Scientist: The target is a dimethylamine monooxygenase subunit DmmA-like C-terminal domain-containing protein from Fictibacillus.

Target sequence: MKKVRKYIIIADEKGLELLRPLFRHSMTVEMLSFNEELADQLARQKIGTYLYAALPWQQLAQVRKWAEDAGFSDEEAEYMGYGEKEQHVYCCRCHAVGKDTVKCGECGLLLELSDHYSSLHDAYLAYPVL

Starting nanobody, numbered sequentially along the chain: QVQLVESGGGLVQAGGSLRLACIASGRTDSLINRAWFRQAPGKEREFVAAIRLSGGSTYYGESVKGRFTISRDNAKNTVYLQMNRLKPEDTAVYFCAASNIDIERPSSILLYEFWGQGTQVTVSS

Predicted complex (target, then binder):
């Protein structure tokens, strides 16, 4: 059983509201800001540090990458996203990855989005209509 | 439940001193950090001083270092703010705050759950 020495909180005001029910008496807590210094701050954390991050999905994705690069395992972190989640689509005709679920930005074909997620492209497959 | 009540505010001439007190009541045995913040008209609330009750470490904002001293009396569940060499820019409403988590960087205002209603300090020139 791992003992947690310190909890790192990376959150905005709304994210902190999501995290507050997880706080327990006597937790040692340090709050860090989402900014250009955060990657270095995470890399300097010592053994026994647990991470809670609660941010809009795009910012959270960046924090997850920095935390993983700093050596935080899945057992040492919890990530909570909120807000609109940007979806990426893969056009099966021209193989472009984009954000428009209705029309491919490269070839201009109308798309029908599938429920098939491709981990290779980090996107949902979309097929041309017509 | 924790209630915090400030006292000791008032009007003082520049160069003078005041001592604020913050009395905690309720479930005070769970408190770990006690702090003072202040808010001048038209400005955001600013960190002044804090004490971690475990070990008694004290922390100060840059604008008050060397002039203000935070201390505690655990028997009375009270923290004090001794304010010396007061300046007109120290004019503000002073709020005490507390947490039941251990805040390693005590200036992190969002992590304080319990707040007093504030006491006015006015420093005249």

Colleague: All structures here are computed rather than measured, as is every verdict on whether a mutation strengthens, weakens or maintains binding.

Scientist: What does L110W, in the nanobody's CDR3, do?

Colleague: Predicted affinity decreases. Neither the starting design nor the variant settles into a reliable pose, so there are no contacts to explain why.

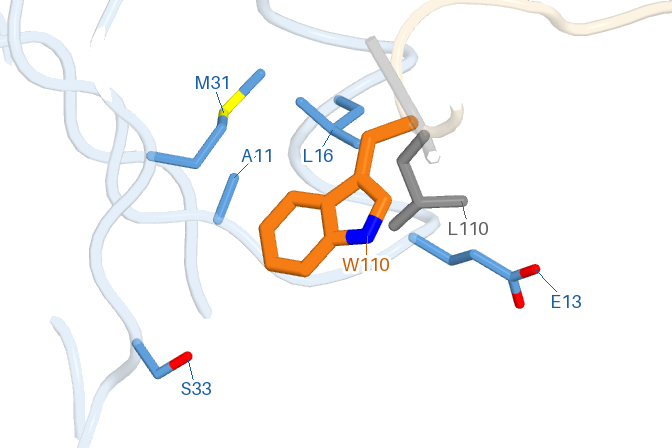
L110W near target E13, L16 and M31, with the old side chain gray, the new one orange and target residues blue. These views use one predicted model apiece and draw its polar contacts as dashes; the text counts only contacts that most of the models share.

Scientist: How about I32L in CDR1 with L111I in CDR3?

Colleague: The pair underperforms in silico. Both swaps change branching while keeping size and hydrophobicity, but the binder's placement stays uncertain.

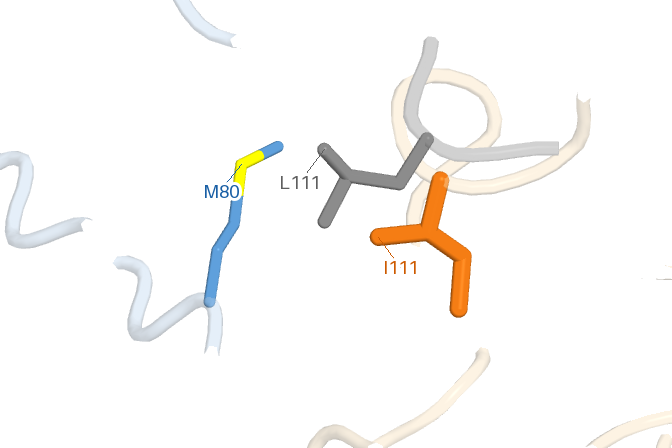
L111I near target M80, with the old binder laid onto the new pose.

Scientist: And I101Y, D102E and L110N, all in CDR3?

Colleague: That variant is predicted to bind worse. It still lacks a dependable pose, and the mutations' effects can't be separated.

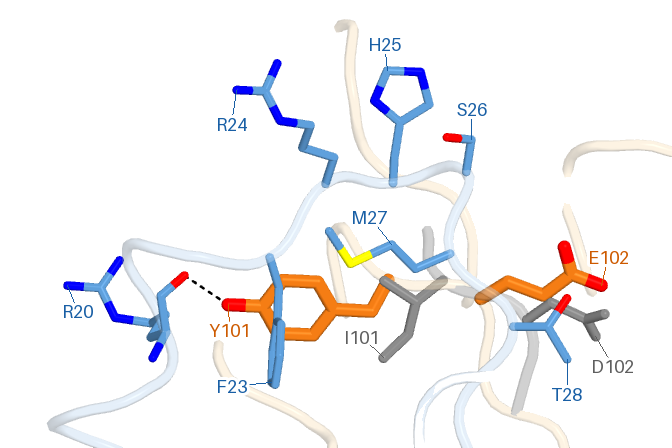
I101Y and D102E with target R20 and F23 through T28.

Scientist: What happens with N100A alone?

Colleague: It is predicted to be harmful. CDR3 loses an amide side chain, though no trustworthy interface shows why that matters.

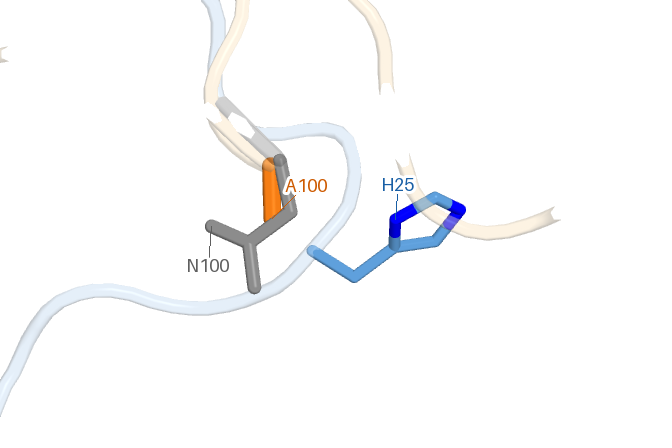
N100A beside target H25.

Scientist: What about S30P in CDR1 and S108G in CDR3?

Colleague: Predicted affinity falls. Proline restricts a backbone and glycine loosens it, but the docking is too uncertain to implicate either.

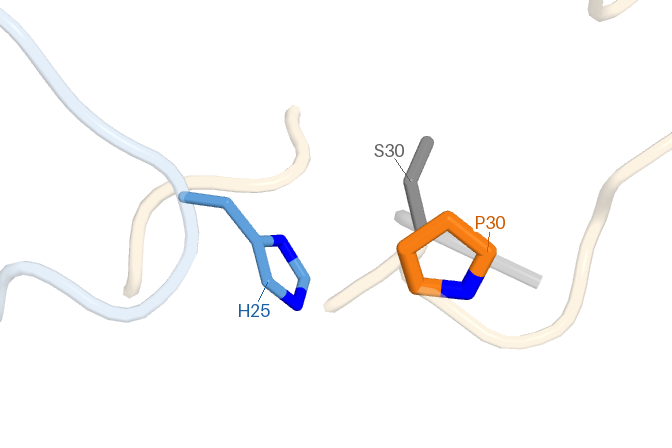
S30P beside target H25.

Scientist: And N100Y with D102L?

Colleague: They underperform in silico. These larger, more hydrophobic side chains leave the pose unresolved, so the starting design remains the current lead.

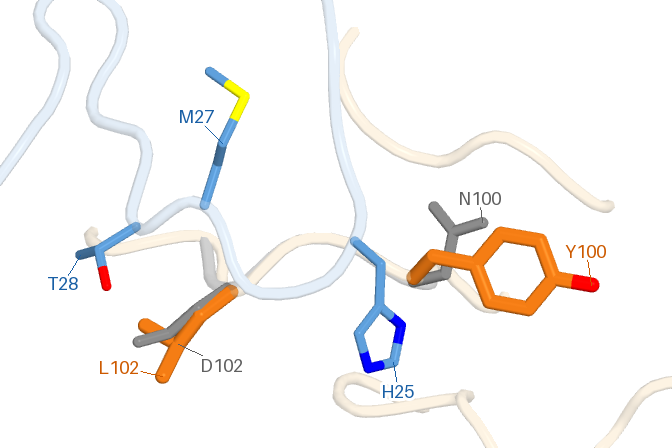
D102L and N100Y near target H25, M27 and T28.

Scientist: What comes of S30I with S108T?

Colleague: Predicted affinity increases, making this the current lead, and a credible pose appears. The backbone of binder I30 hydrogen-bonds to H25 in a target loop, while binder T108 rests against M31 on a target strand. Both new residues are beta-branched and might steady their loops, but neither can be credited alone.

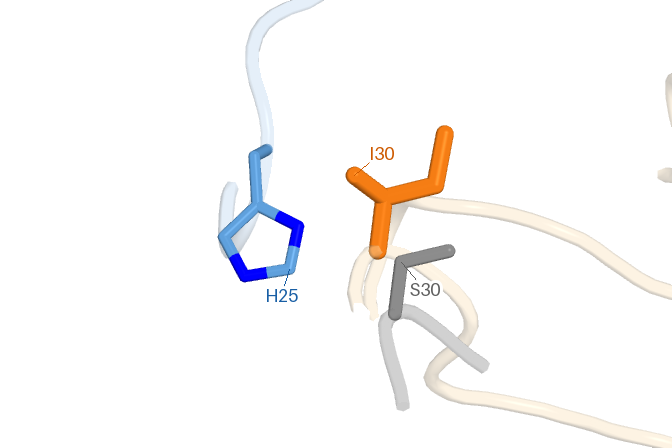
S30I beside target H25.

Scientist: Building on that, what do I32L, I101V and E104V do?

Colleague: The variant is predicted to bind better, and all three carry forward. Binder residue 32 still touches target H25 and S26, and residue 101 still meets target F23 and V29. V104 keeps the glutamate's backbone hydrogen bond with target V29 and its contact with E30, adding packing against K6 and V29.

Removing a negative charge beside E30 plausibly helps, as might valine's preference for strands, though this trial doesn't isolate it. The gain comes despite binder N100 losing a backbone bond with target S26, and binder L110 losing contact with target L16.

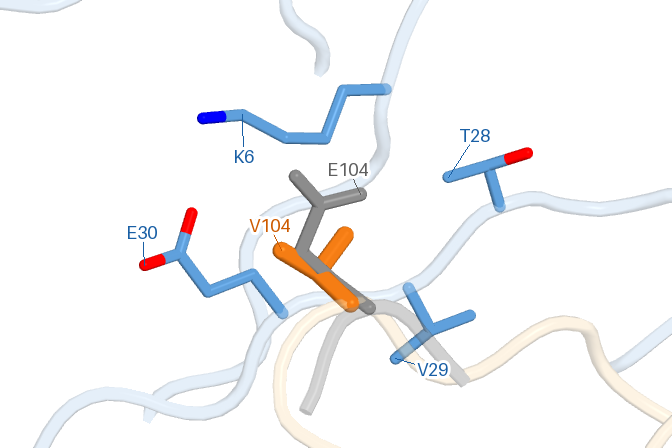
E104V among target K6, T28, V29 and E30.

Scientist: How do V101I and D102K compare?

Colleague: Predicted affinity is about the same, so the current lead stays. Isoleucine adds a contact with target M27, and the lost contacts of binder N100 and L110 return. Lysine gives up aspartate's hydrogen bond to target T28, but still lies against it and keeps the backbone bonds with M27 and V29. Tolerating a charge reversal suggests that position 102 works mainly through its backbone, although opposing effects could be cancelling.

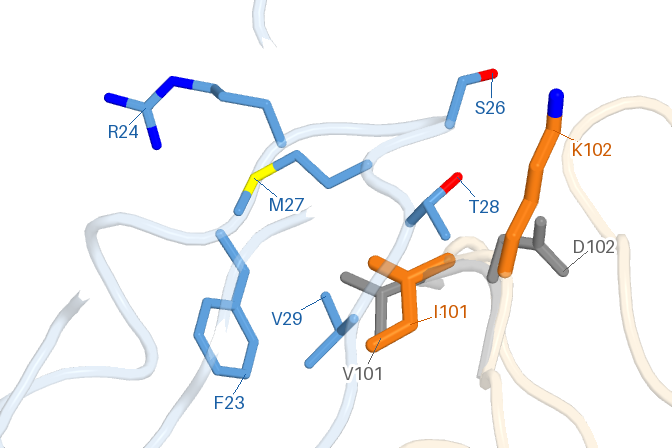
D102K and V101I along target F23, M27, T28 and V29.

Scientist: What about G55S in CDR2?

Colleague: It is predicted to be harmless but brings no clear gain, so glycine stays. Neither residue makes lasting contact with the target.

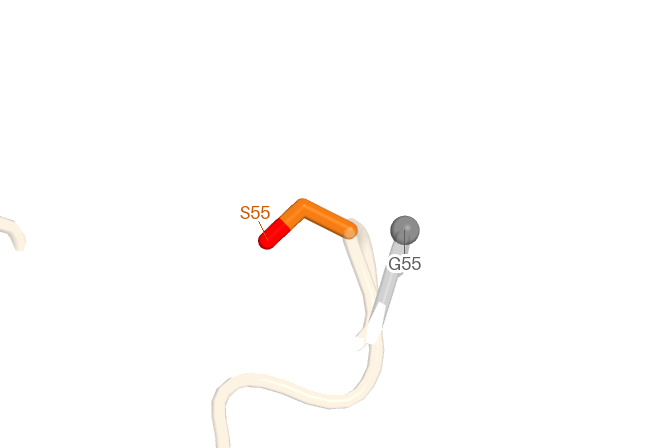
G55S, with no target residue close enough to draw.

Scientist: And V101S together with L110Y?

Colleague: Predicted affinity drops sharply, and the pose becomes unreliable. In the current lead, V101 sits against target F23 and V29, while L110 touches target E13 and M31 and hydrogen-bonds through its backbone to R20. Serine may be too small and polar for the first site, or tyrosine too bulky for the second, or both.

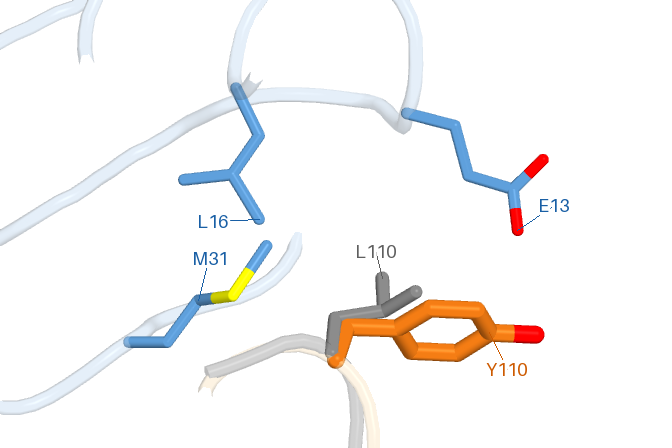
L110Y near target E13, L16 and M31, with the variant laid onto the earlier design's pose.

Scientist: What do L32F, L110R and L111Y give?

Colleague: That variant is predicted to bind far worse, again without a convincing pose. Besides the contacts of binder L32 and L110, it disturbs L111, which lies against target V29 and M31. Replacing compact leucines with rings and a charge may spoil the fit, but no single culprit is established.

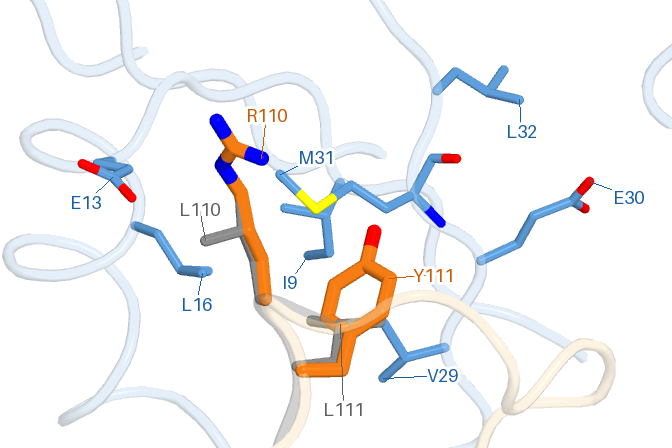
L111Y and L110R near target E13, L16, V29 and M31, with the variant laid onto the earlier design's pose.

Scientist: How does L32A with R105I fare?

Colleague: It outperforms in silico and becomes the current lead. Alanine only grazes target H25, where leucine touched both H25 and S26. In CDR3, isoleucine gives up arginine's salt bridge with target E30 and its hydrogen bond to the M31 backbone, keeping just a faint contact with E30.

Those losses don't explain the improvement. Binder N100 does gain a backbone bond with target H25, so a smaller residue 32 may let the loops settle differently.

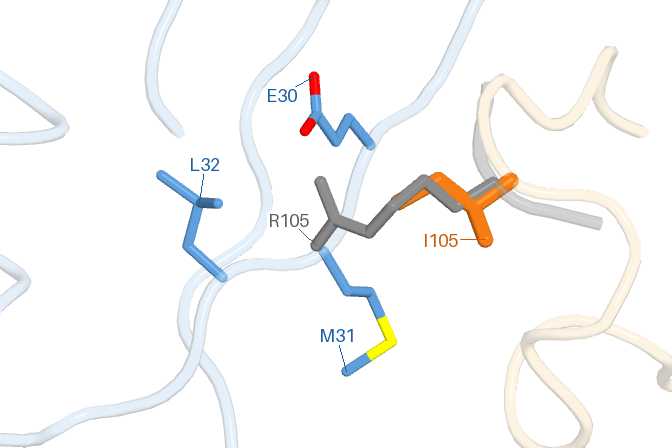
R105I beside target E30, M31 and L32.

Scientist: What does N33D do in CDR1?

Colleague: It is predicted to be helpful and is carried forward. Neither residue contacts the target consistently, so the effect is presumably indirect, perhaps through loop shape or charge. Binder V101 gains contact with target M27, while the hydrogen bonds from binder N100 to target H25 and from binder D102 to target T28 disappear.

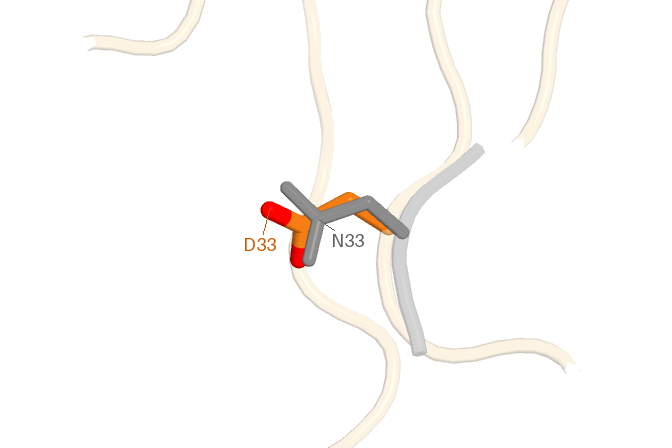
N33D, with no target residue close enough to draw.

Scientist: And A32Y with T108I?

Colleague: Predicted affinity decreases greatly. Tyrosine restores contact with target H25 and S26, and isoleucine still touches target M31. Binder D102 regains its bond to target T28, and L111 reaches target L16. However, binder L111 leaves target F23 and V29, and L110 leaves M31. The added bulk may push these leucines off their hydrophobic patch, though either mutation could be responsible.

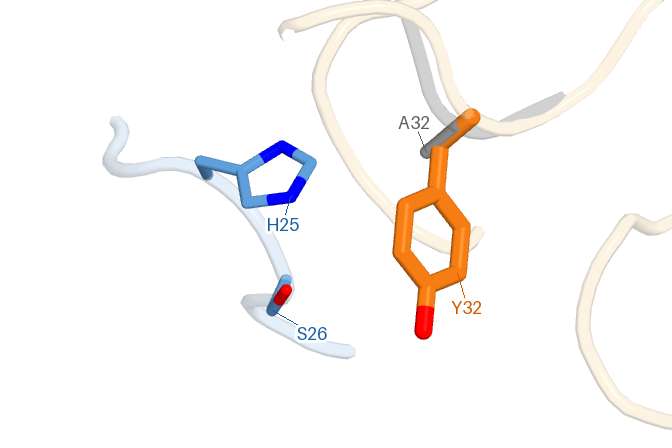
A32Y beside target H25 and S26.

Scientist: What about L110F with E113Y, both in CDR3?

Colleague: The pair underperforms badly in silico, even though binder N100 regains its backbone bond with target H25. Phenylalanine merely brushes target L16 and M31, losing leucine's contact with E13 and its backbone bond to R20. Tyrosine still lies against target R20 but lacks glutamate's complementary charge. Poor ring fit and weaker electrostatic attraction are both plausible causes.

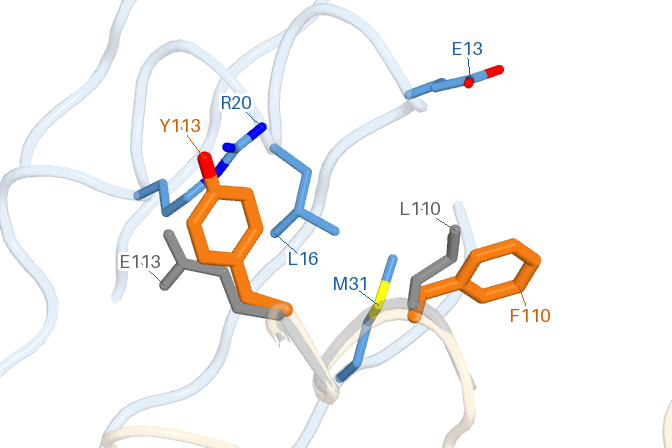
L110F and E113Y near target E13, L16, R20 and M31.

Scientist: How does V101F do on its own?

Colleague: It is predicted to bind worse. The ring meets target F23, M27 and V29, just as valine does, but binder L111 loses contact with F23. I infer that a large residue here crowds a partner sharing the same patch.

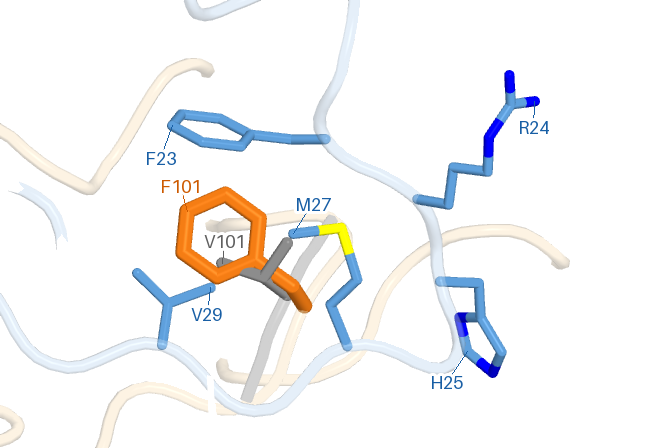
V101F among target F23, M27 and V29.

Scientist: And V104K?

Colleague: Predicted affinity decreases. Lysine keeps the backbone bond with target V29 and the contact with E30, and it adds T28, while binder I105 settles more closely against E30. But valine's packing against target K6 and V29 is lost, and no salt bridge forms with E30. With glutamate also in a lower-ranked design, this site seems to prefer a compact nonpolar residue to either charge.

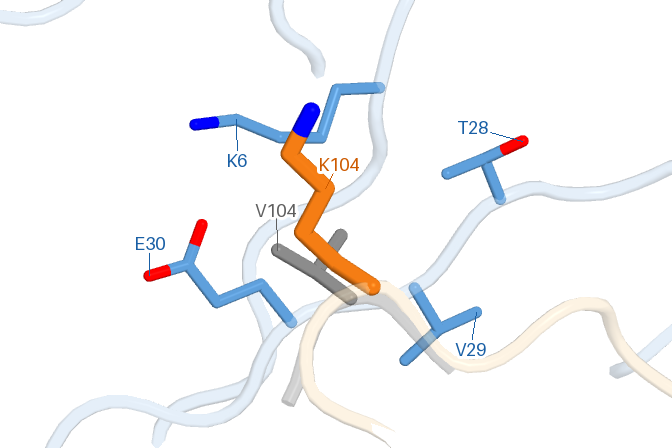
V104K among target K6, T28, V29 and E30.

Scientist: Which design comes out best overall?

Colleague: The one made by adding N33D. It carries S30I, I32A, N33D, I101V, E104V, R105I and S108T, has a confidently modelled interface, and is predicted to bind far better than the start.

Final sequence: QVQLVESGGGLVQAGGSLRLACIASGRTDILADRAWFRQAPGKEREFVAAIRLSGGSTYYGESVKGRFTISRDNAKNTVYLQMNRLKPEDTAVYFCAASNVDIVIPSTILLYEFWGQGTQVTVSS

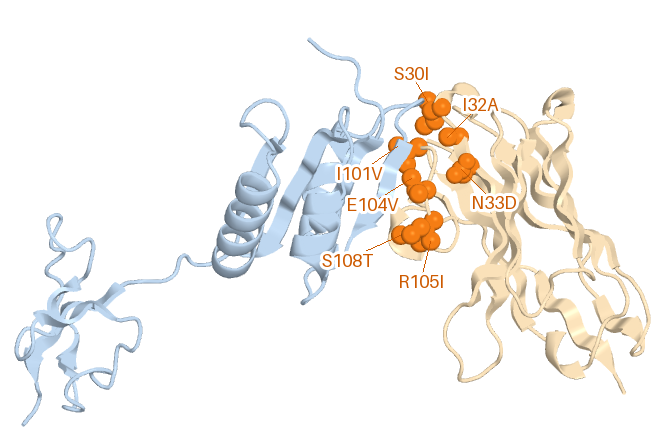
The whole final complex, with the target pale blue, the binder pale orange and side chains that differ from the start as orange spheres.

Scientist: So what does this target want from a binder?

Colleague: The predictions favor a CDR3 that pairs like an extra strand with target M27 to V29, through the backbones of binder residues 102 and 104. Compact hydrophobic side chains surround that pairing: V101 against target F23, M27 and V29, V104 against K6, V29 and E30, and L111 against F23, V29 and M31.

Binder T108 and L110 also cover target M31, with L110 reaching the helical residues E13 and R20, and binder E113 lying against R20. In CDR1, the I30 backbone holds target H25. The best design also has a small residue at binder position 32 and aspartate at 33, and it needs no salt bridge from 105.

The predictions argue against phenylalanine at binder position 101 and lysine at 104. They also disfavor aromatic rings at 32, 110 and 111, and serine at 101, though that evidence comes mostly from combined mutations.